# Antibody substitutions against a Paracoccus STAS domain-containing protein

Target, a STAS domain-containing protein from Paracoccus (residues unprefixed): MHALPLPETFDRKAVSAFARTLLDHRGADAVLDASGVARMGTLAVELLIAARKQWQADGKTLSIRDASDPFLTTIQAVGASVQLLQTGGPA

Starting antibody Fv (heavy chain H:, light chain L:, each numbered sequentially): VH: QVQLVQSGAEVKKPGASVKVSCKGSGYSFEFTLIHWVRQAPGQRLEWIGEINSAIGKGKYNQKFKGRVTLTVDISASTAYMELSSLRSEDTAVYYCARPGPPGKKITVIWGQGTLVTVSS VL: DVVMTQSPLSLPVTPGEPASISCRSSQSVVDSYGKNLLNWYLQKPGQSPQLLIYGASNRASGVPDRFSGSGSGTDFTLKISRVEAEDVGVYYCMQDLQLPYTFGQGTKVEIK

The predicted pose of the binder on its target:
Amino acid sequence: MHALPLPETFDRKAVSAFARTLLDHRGADAVLDASGVARMGTLAVELLIAARKQWQADGKTLSIRDASDPFLTTIQAVGASVQLLQTGGPA
Amino acid sequence: QVQLVQSGAEVKKPGASVKVSCKGSGYSFEFTLIHWVRQAPGQRLEWIGEINSAIGKGKYNQKFKGRVTLTVDISASTAYMELSSLRSEDTAVYYCARPGPPGKKITVIWGQGTLVTVSS
Amino acid sequence: DVVMTQSPLSLPVTPGEPASISCRSSQSVVDSYGKNLLNWYLQKPGQSPQLLIYGASNRASGVPDRFSGSGSGTDFTLKISRVEAEDVGVYYCMQDLQLPYTFGQGTKVEIK
């Protein structure tokens, strides 16, 4: 009961709002729930890649525990994976 | 400071409905899951469902098959659980819970619980 | 539903001694990315539950070092290296891999 949900429509406005949420959680482990994502663009993927890099640099864990089909389709289209978006996962 | 405060105890007859509120303070309801868990006297914890504030949609334990409705009012920082067609076995303490605020470690914030008693 | 089975269900302890609680799931609680979606909660007398351990082995905020979690797949253990009087209550394991999320029966830890 500790996971934070990603936005359903992960557009430019939602990316800005969720970036503020991520900034508030810096310095702590975080678990993200991607099961509710219905649409997302490349800006959302860029945010998640940047977050993973920042969590790695902070020495904290960032993980994704669930993923919708639209989420998976979008990240695969840009050459990413759930493993790539998580800290400390299989390279 | 960050807390979830639930509505008071309820006594209901079989066949009635109950609506329990869960009001948050000190931490935004934007981008959260609000979980509902119950505990009958002397029994284990039982997950009822969760409401995703970001999309306004719930996921439910199928055991409650259409008897439970979860809602959230983000502007009021309040989540609601409505349970209909009450039975005596629904007598329990009902809790809301959510991910805790930013800090050095992960945590979960729980409401104080709401006793719902169903008796004839 | 994933059935969570705890052992023992009752655990009388002497302060200062170690304690160990077992949790077994009816099927794997490991997600597609290798994460164990297994959590431990403590419910102290008259209180709401509180998170102790998430992801099988990670301590939650404010949880003392004497608490540790281990295990993978279907077999998990919570250990208390030196039990204190404030540790009394009911300990629950909980899986959050598959809906519905499910809890174990609970293990009541009490001072003997």

Every structure and binding outcome here is a computational prediction, not a measurement.

## H:L33F

What does phenylalanine do in place of this CDR-H1 leucine?

Result: Predicted binding is stronger. Leucine touches target P5, while the ring also reaches A3 and D33, probably filling the space better. An unfavorable approach between H:E50 and target D33 also disappears. This variant becomes the template, the best design so far and the base for further substitutions.

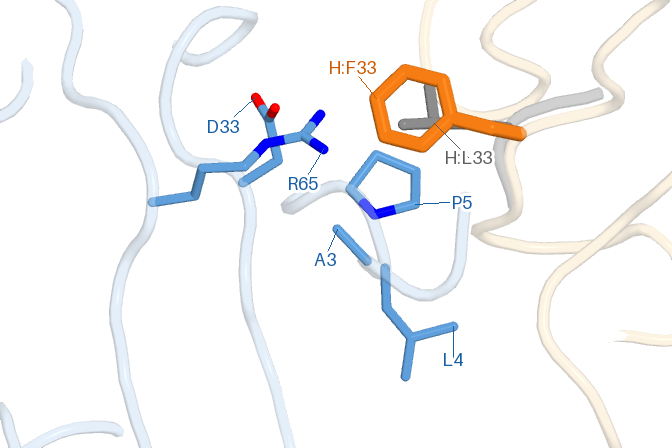
H:L33F beside target A3, P5 and D33, with the old side chain gray, the new orange and the target blue. Only one of the repeated predictions is pictured each time, with dashes for its possible hydrogen bonds; only those that persist from model to model count as bonds in the text.

## H:K104G

Does removing this CDR-H3 side chain matter?

Result: Predicted binding is about the same, so the template stays. Both residues only graze target G27, A28, D29 and K60, suggesting that lysine contributes little.

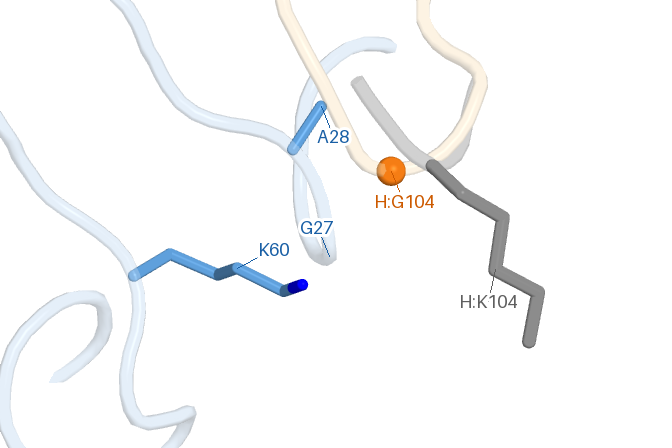
H:K104G near target G27, A28 and K60.

## H:P99Y and L:L99K

What follows from tyrosine in CDR-H3 and lysine in CDR-L3?

Result: The pair brings a predicted gain and enters the template. H:P99 lies against target H2 and L4; in a shifted pose, tyrosine contacts M1 and H2 and hydrogen-bonds to the M1 backbone. L:L99 has no consistent contact, while lysine sits near the like-charged target R65. This variant alone cannot apportion the credit.

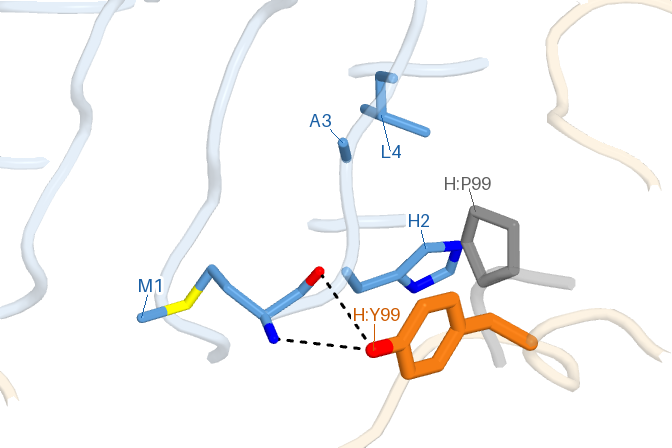
H:P99Y beside target M1 through L4.

## H:N52Y and L:D96L

How do tyrosine in CDR-H2 and leucine in CDR-L3 fare together?

Result: Predicted binding is much weaker. In the template, H:N52 touches target P5 and L:D96 hydrogen-bonds to the M1 backbone. The variant cannot be placed reliably, and either added bulk or the lost polar group could be responsible.

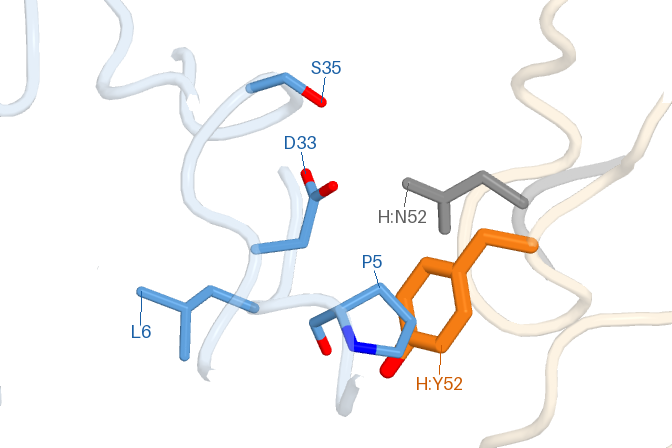
H:N52Y laid onto the template's pose, near target P5, L6, D33 and S35.

## H:F33G

What if glycine replaces this CDR-H1 ring?

Result: A large predicted loss follows. Packing against target A3, P5 and D33 dwindles to a brush with P5, the pose moves, and H:Y99 loses its hold on target M1. The ring appears to help seat the antibody.

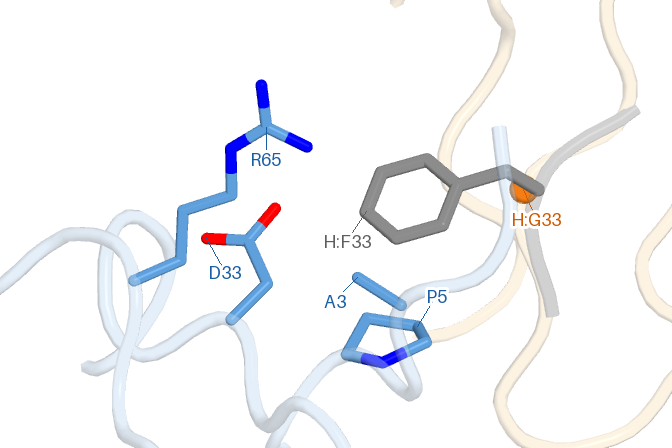
H:F33G near target A3, P5 and D33.

## H:F31P

How does proline compare with phenylalanine at this CDR-H1 position?

Result: Predicted binding is weaker. Phenylalanine covers target P7 and the helix residues A17, F18 and T21, whereas proline only skims P5. It is probably too compact to cover this largely nonpolar patch.

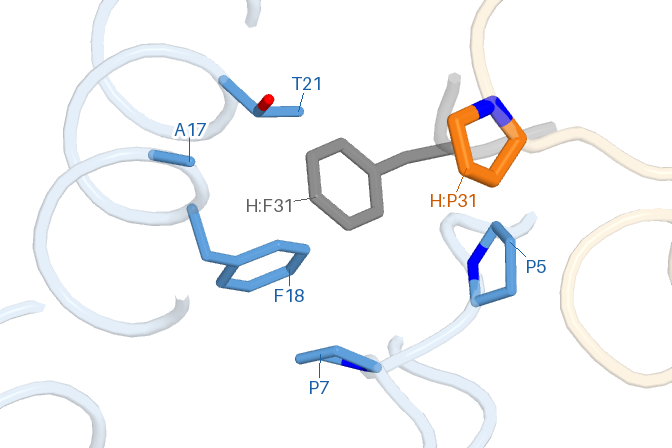
H:F31P near target P7, A17, F18 and T21.

## H:T32S

Does dropping a methyl group here in CDR-H1 change anything?

Result: Predicted binding is essentially unchanged, and the template keeps threonine. Both residues hardly reach target P5, so the methyl seems dispensable.

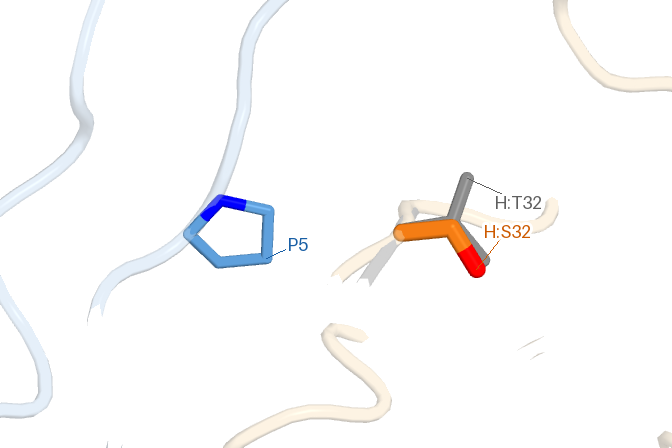
H:T32S near target P5.

## H:F31T

What happens with a small, polar residue at this CDR-H1 site?

Result: The predicted loss is large. Threonine trades the ring's packing against target P7, A17, F18 and T21 for faint contact with P5 and T21. The pose changes and H:Y99 releases target M1, suggesting that the ring anchors more than its own neighborhood.

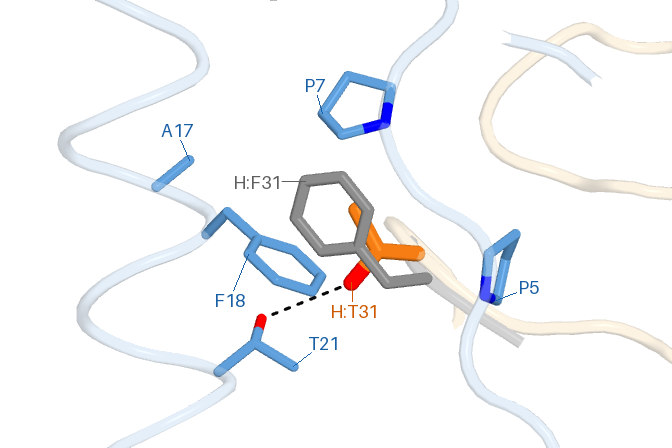
H:F31T near target P5, P7, A17, F18 and T21.

## H:Y99L

What does leucine do in place of the CDR-H3 tyrosine?

Result: Predicted binding is far weaker. Tyrosine contacts target M1 and H2 and hydrogen-bonds to the M1 backbone. The leucine variant has no dependable pose, so its contacts cannot explain the loss.

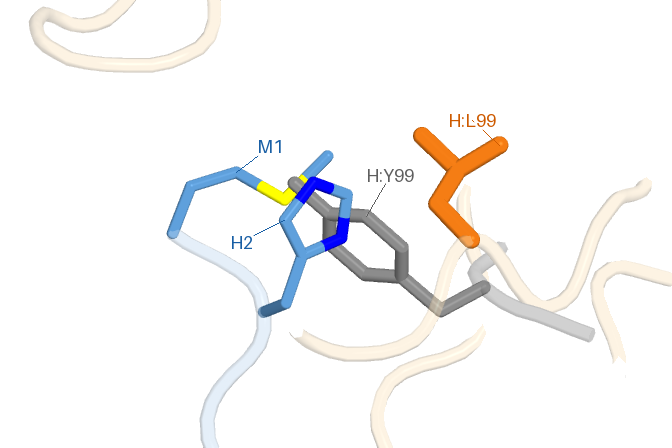
H:Y99L near target M1 and H2.

## L:D96R

What comes of reversing this CDR-L3 charge?

Result: It causes a large predicted loss. Aspartate accepts a hydrogen bond from the target M1 backbone, while the arginine variant yields no trustworthy placement. The site plausibly prefers a short acidic group.

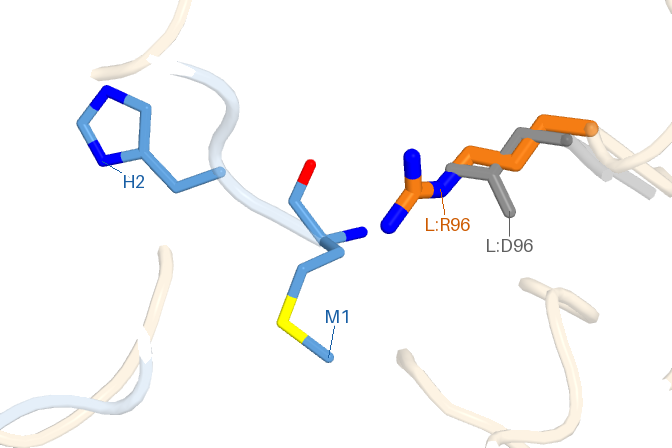
L:D96R laid onto the template's pose, near target M1 and H2.

## H:A54W

How does a large ring fare at this CDR-H2 position?

Result: Predicted binding is much weaker. Alanine rests against target P5; tryptophan meets P7 instead. As the antibody shifts, H:F33 loses target A3 and H:Y99 loses M1, suggesting too little room for the ring.

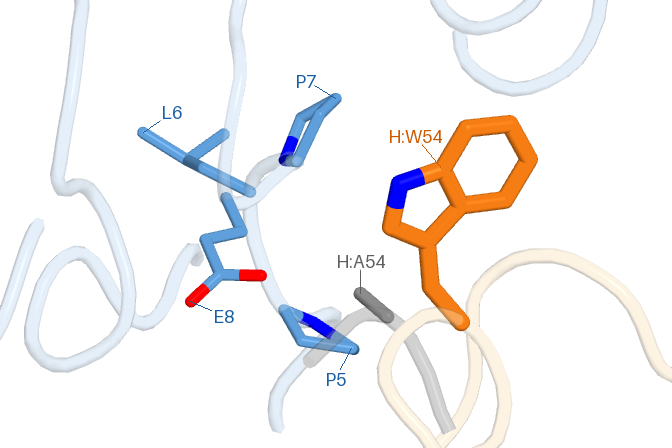
H:A54W beside target P5 through E8.

## H:Y99P

What if the starting proline returns to CDR-H3?

Result: Predicted binding is stronger, and the template takes proline. The pose shifts, exchanging tyrosine's hold on target M1 and H2 for packing against H2 and L4, while H:H35 and H:V37 take up M1.

This variant differs from the H:L33F design only by L:L99K. The earlier paired gain therefore appears to come from that lysine, although its contacts do not explain why.

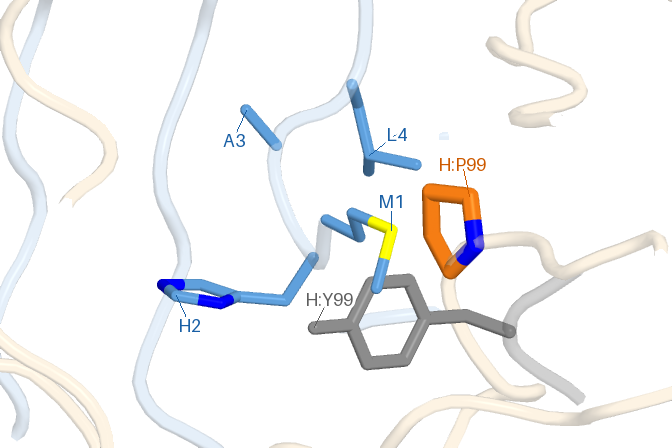
H:Y99P beside target M1 through L4.

## H:G103K

What is the effect of lysine in place of this CDR-H3 glycine?

Result: There is a predicted gain, and lysine joins the template. Glycine grazes target G27 and A28, whereas lysine has no stable partner. H:Y27 gains target D24, but H:V108 and L:M94 lose M1, so the contacts offer no clear explanation.

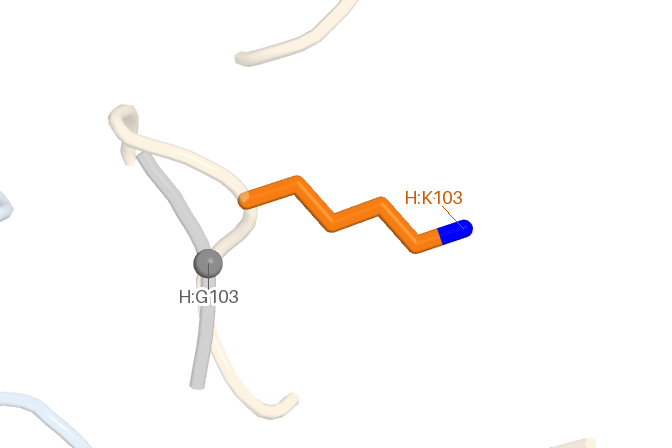
H:G103K, with no target residue close enough to draw.

## H:I55N, H:K104G and L:K35R

How do these CDR-H2, CDR-H3 and CDR-L1 substitutions combine?

Result: Predicted binding is stronger, and all three enter the template. L:R35 keeps lysine's contacts with target S63 and Q86 and adds a hydrogen bond to the I64 backbone. H:N55 retains target E8 but loses G36, and H:K57 forms a salt bridge with E8. H:G104 remains peripheral.

The new polar contacts may account for the gain, since H:K104G alone was neutral earlier, but neither other substitution is isolated.

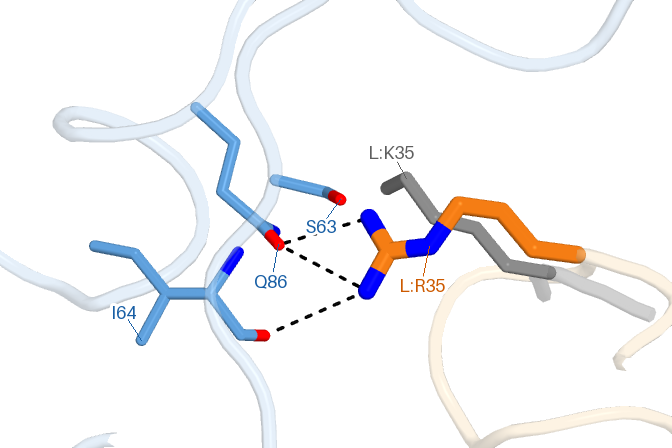
L:K35R beside target S63, I64 and Q86.

## H:F31L

How does a smaller hydrophobic residue compare here in CDR-H1?

Result: The variant shows a predicted loss. Leucine keeps target P7, A17 and F18 but misses T21, and H:A54 loses P5. The patch seems to reward the ring's breadth as well as its nonpolar character.

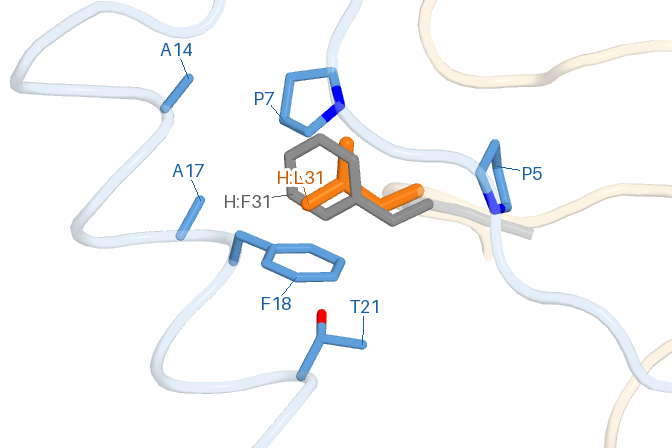
H:F31L near target P7, A17, F18 and T21.

## H:F33Y, H:A97M and H:V108T

What happens when CDR-H1 and CDR-H3 change together?

Result: Predicted binding is far weaker. H:Y33 adds a hydrogen bond to target D33 but loses A3. H:M97 presses against target M1, which alanine only brushes, and H:T108 loosens valine's contact with H2. L:Y41 also loses target M1. Crowding around M1 is possible, but no single substitution can be blamed.

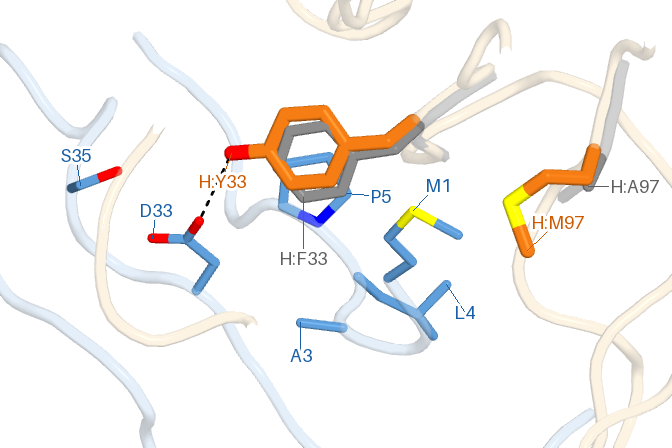
H:F33Y and H:A97M near target M1, A3, P5 and D33.

## L:Y33N, L:R35K and L:L37Y

What does this reworking of CDR-L1 do?

Result: Predicted binding stays about level, and the template stands. L:N33 gives up tyrosine's packing against target V82 and Q83. L:K35 hydrogen-bonds to target S63 instead of I64 and Q86, and L:Y37 keeps leucine's contact with R65. Target R65 loses its salt bridge with L:D96 but gains a hydrogen bond to the L:L97 backbone. These changes may offset one another.

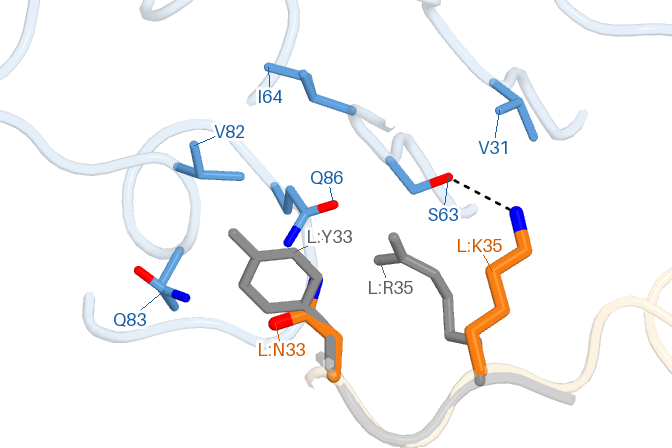
L:Y33N and L:R35K near target S63, I64, V82, Q83 and Q86.

## H:N55I, H:V108I and L:L37A

How do isoleucines in CDR-H2 and CDR-H3 fare with alanine in CDR-L1?

Result: Together they give a predicted loss. H:I55 touches target G36 as well as E8, and H:I108 keeps H2, but L:A37 no longer reaches R65. The H:K57 salt bridge to target E8 and the L:R35 bond to I64 also vanish. These losses may outweigh the added packing, though the individual effects are unresolved.

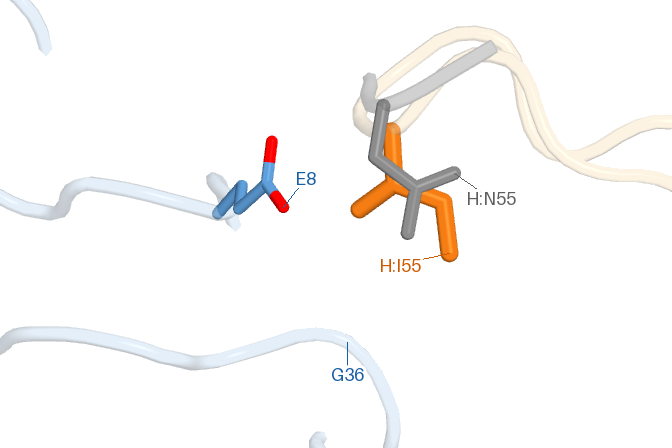
H:N55I near target E8 and G36.

## The final design

The best design carries H:L33F, H:I55N, H:G103K, H:K104G, L:K35R and L:L99K. Its predicted binding is much stronger than the starting antibody's, and its interface is modelled with confidence.

Final sequence: VH: QVQLVQSGAEVKKPGASVKVSCKGSGYSFEFTFIHWVRQAPGQRLEWIGEINSANGKGKYNQKFKGRVTLTVDISASTAYMELSSLRSEDTAVYYCARPGPPKGKITVIWGQGTLVTVSS VL: DVVMTQSPLSLPVTPGEPASISCRSSQSVVDSYGRNLLNWYLQKPGQSPQLLIYGASNRASGVPDRFSGSGSGTDFTLKISRVEAEDVGVYYCMQDLQKPYTFGQGTKVEIK

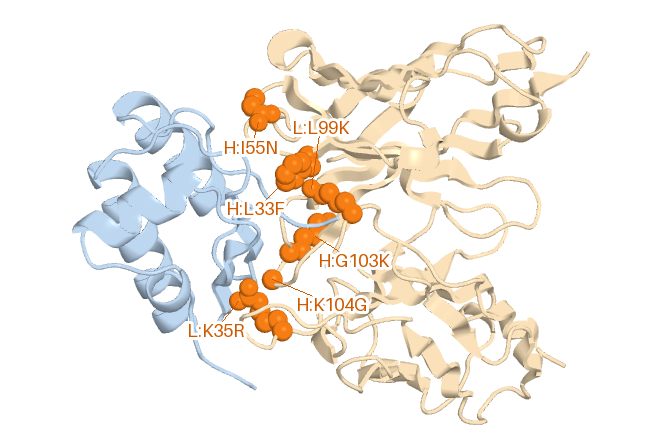
The final complex, with the target pale blue, the binder pale orange and side chains that differ from the start as orange spheres.

## What this target wants from a binder

The predictions favor phenylalanines in CDR-H1: H:F31 over target P7, A17, F18 and T21, and H:F33 against A3, P5 and D33. They also favor compact residues along the target's N-terminal stretch, with H:A54 beside P5 and H:P99 against H2 and L4. Target M1 nestles between the chains, among H:H35, H:V37, H:W110, L:Y41 and L:M94.

Around this core, the preferred design pairs acidic L:D96 with target R65, basic H:K57 with E8, and the hydrogen-bond donor L:R35 with I64 and Q86, though none of these bonds is shown to be essential. H:K103 and apparently L:K99 help for reasons the contacts leave open.

The predictions argue against shrinking either phenylalanine, putting a bulky ring at H:A54, placing leucine at H:P99 or reversing the charge of L:D96.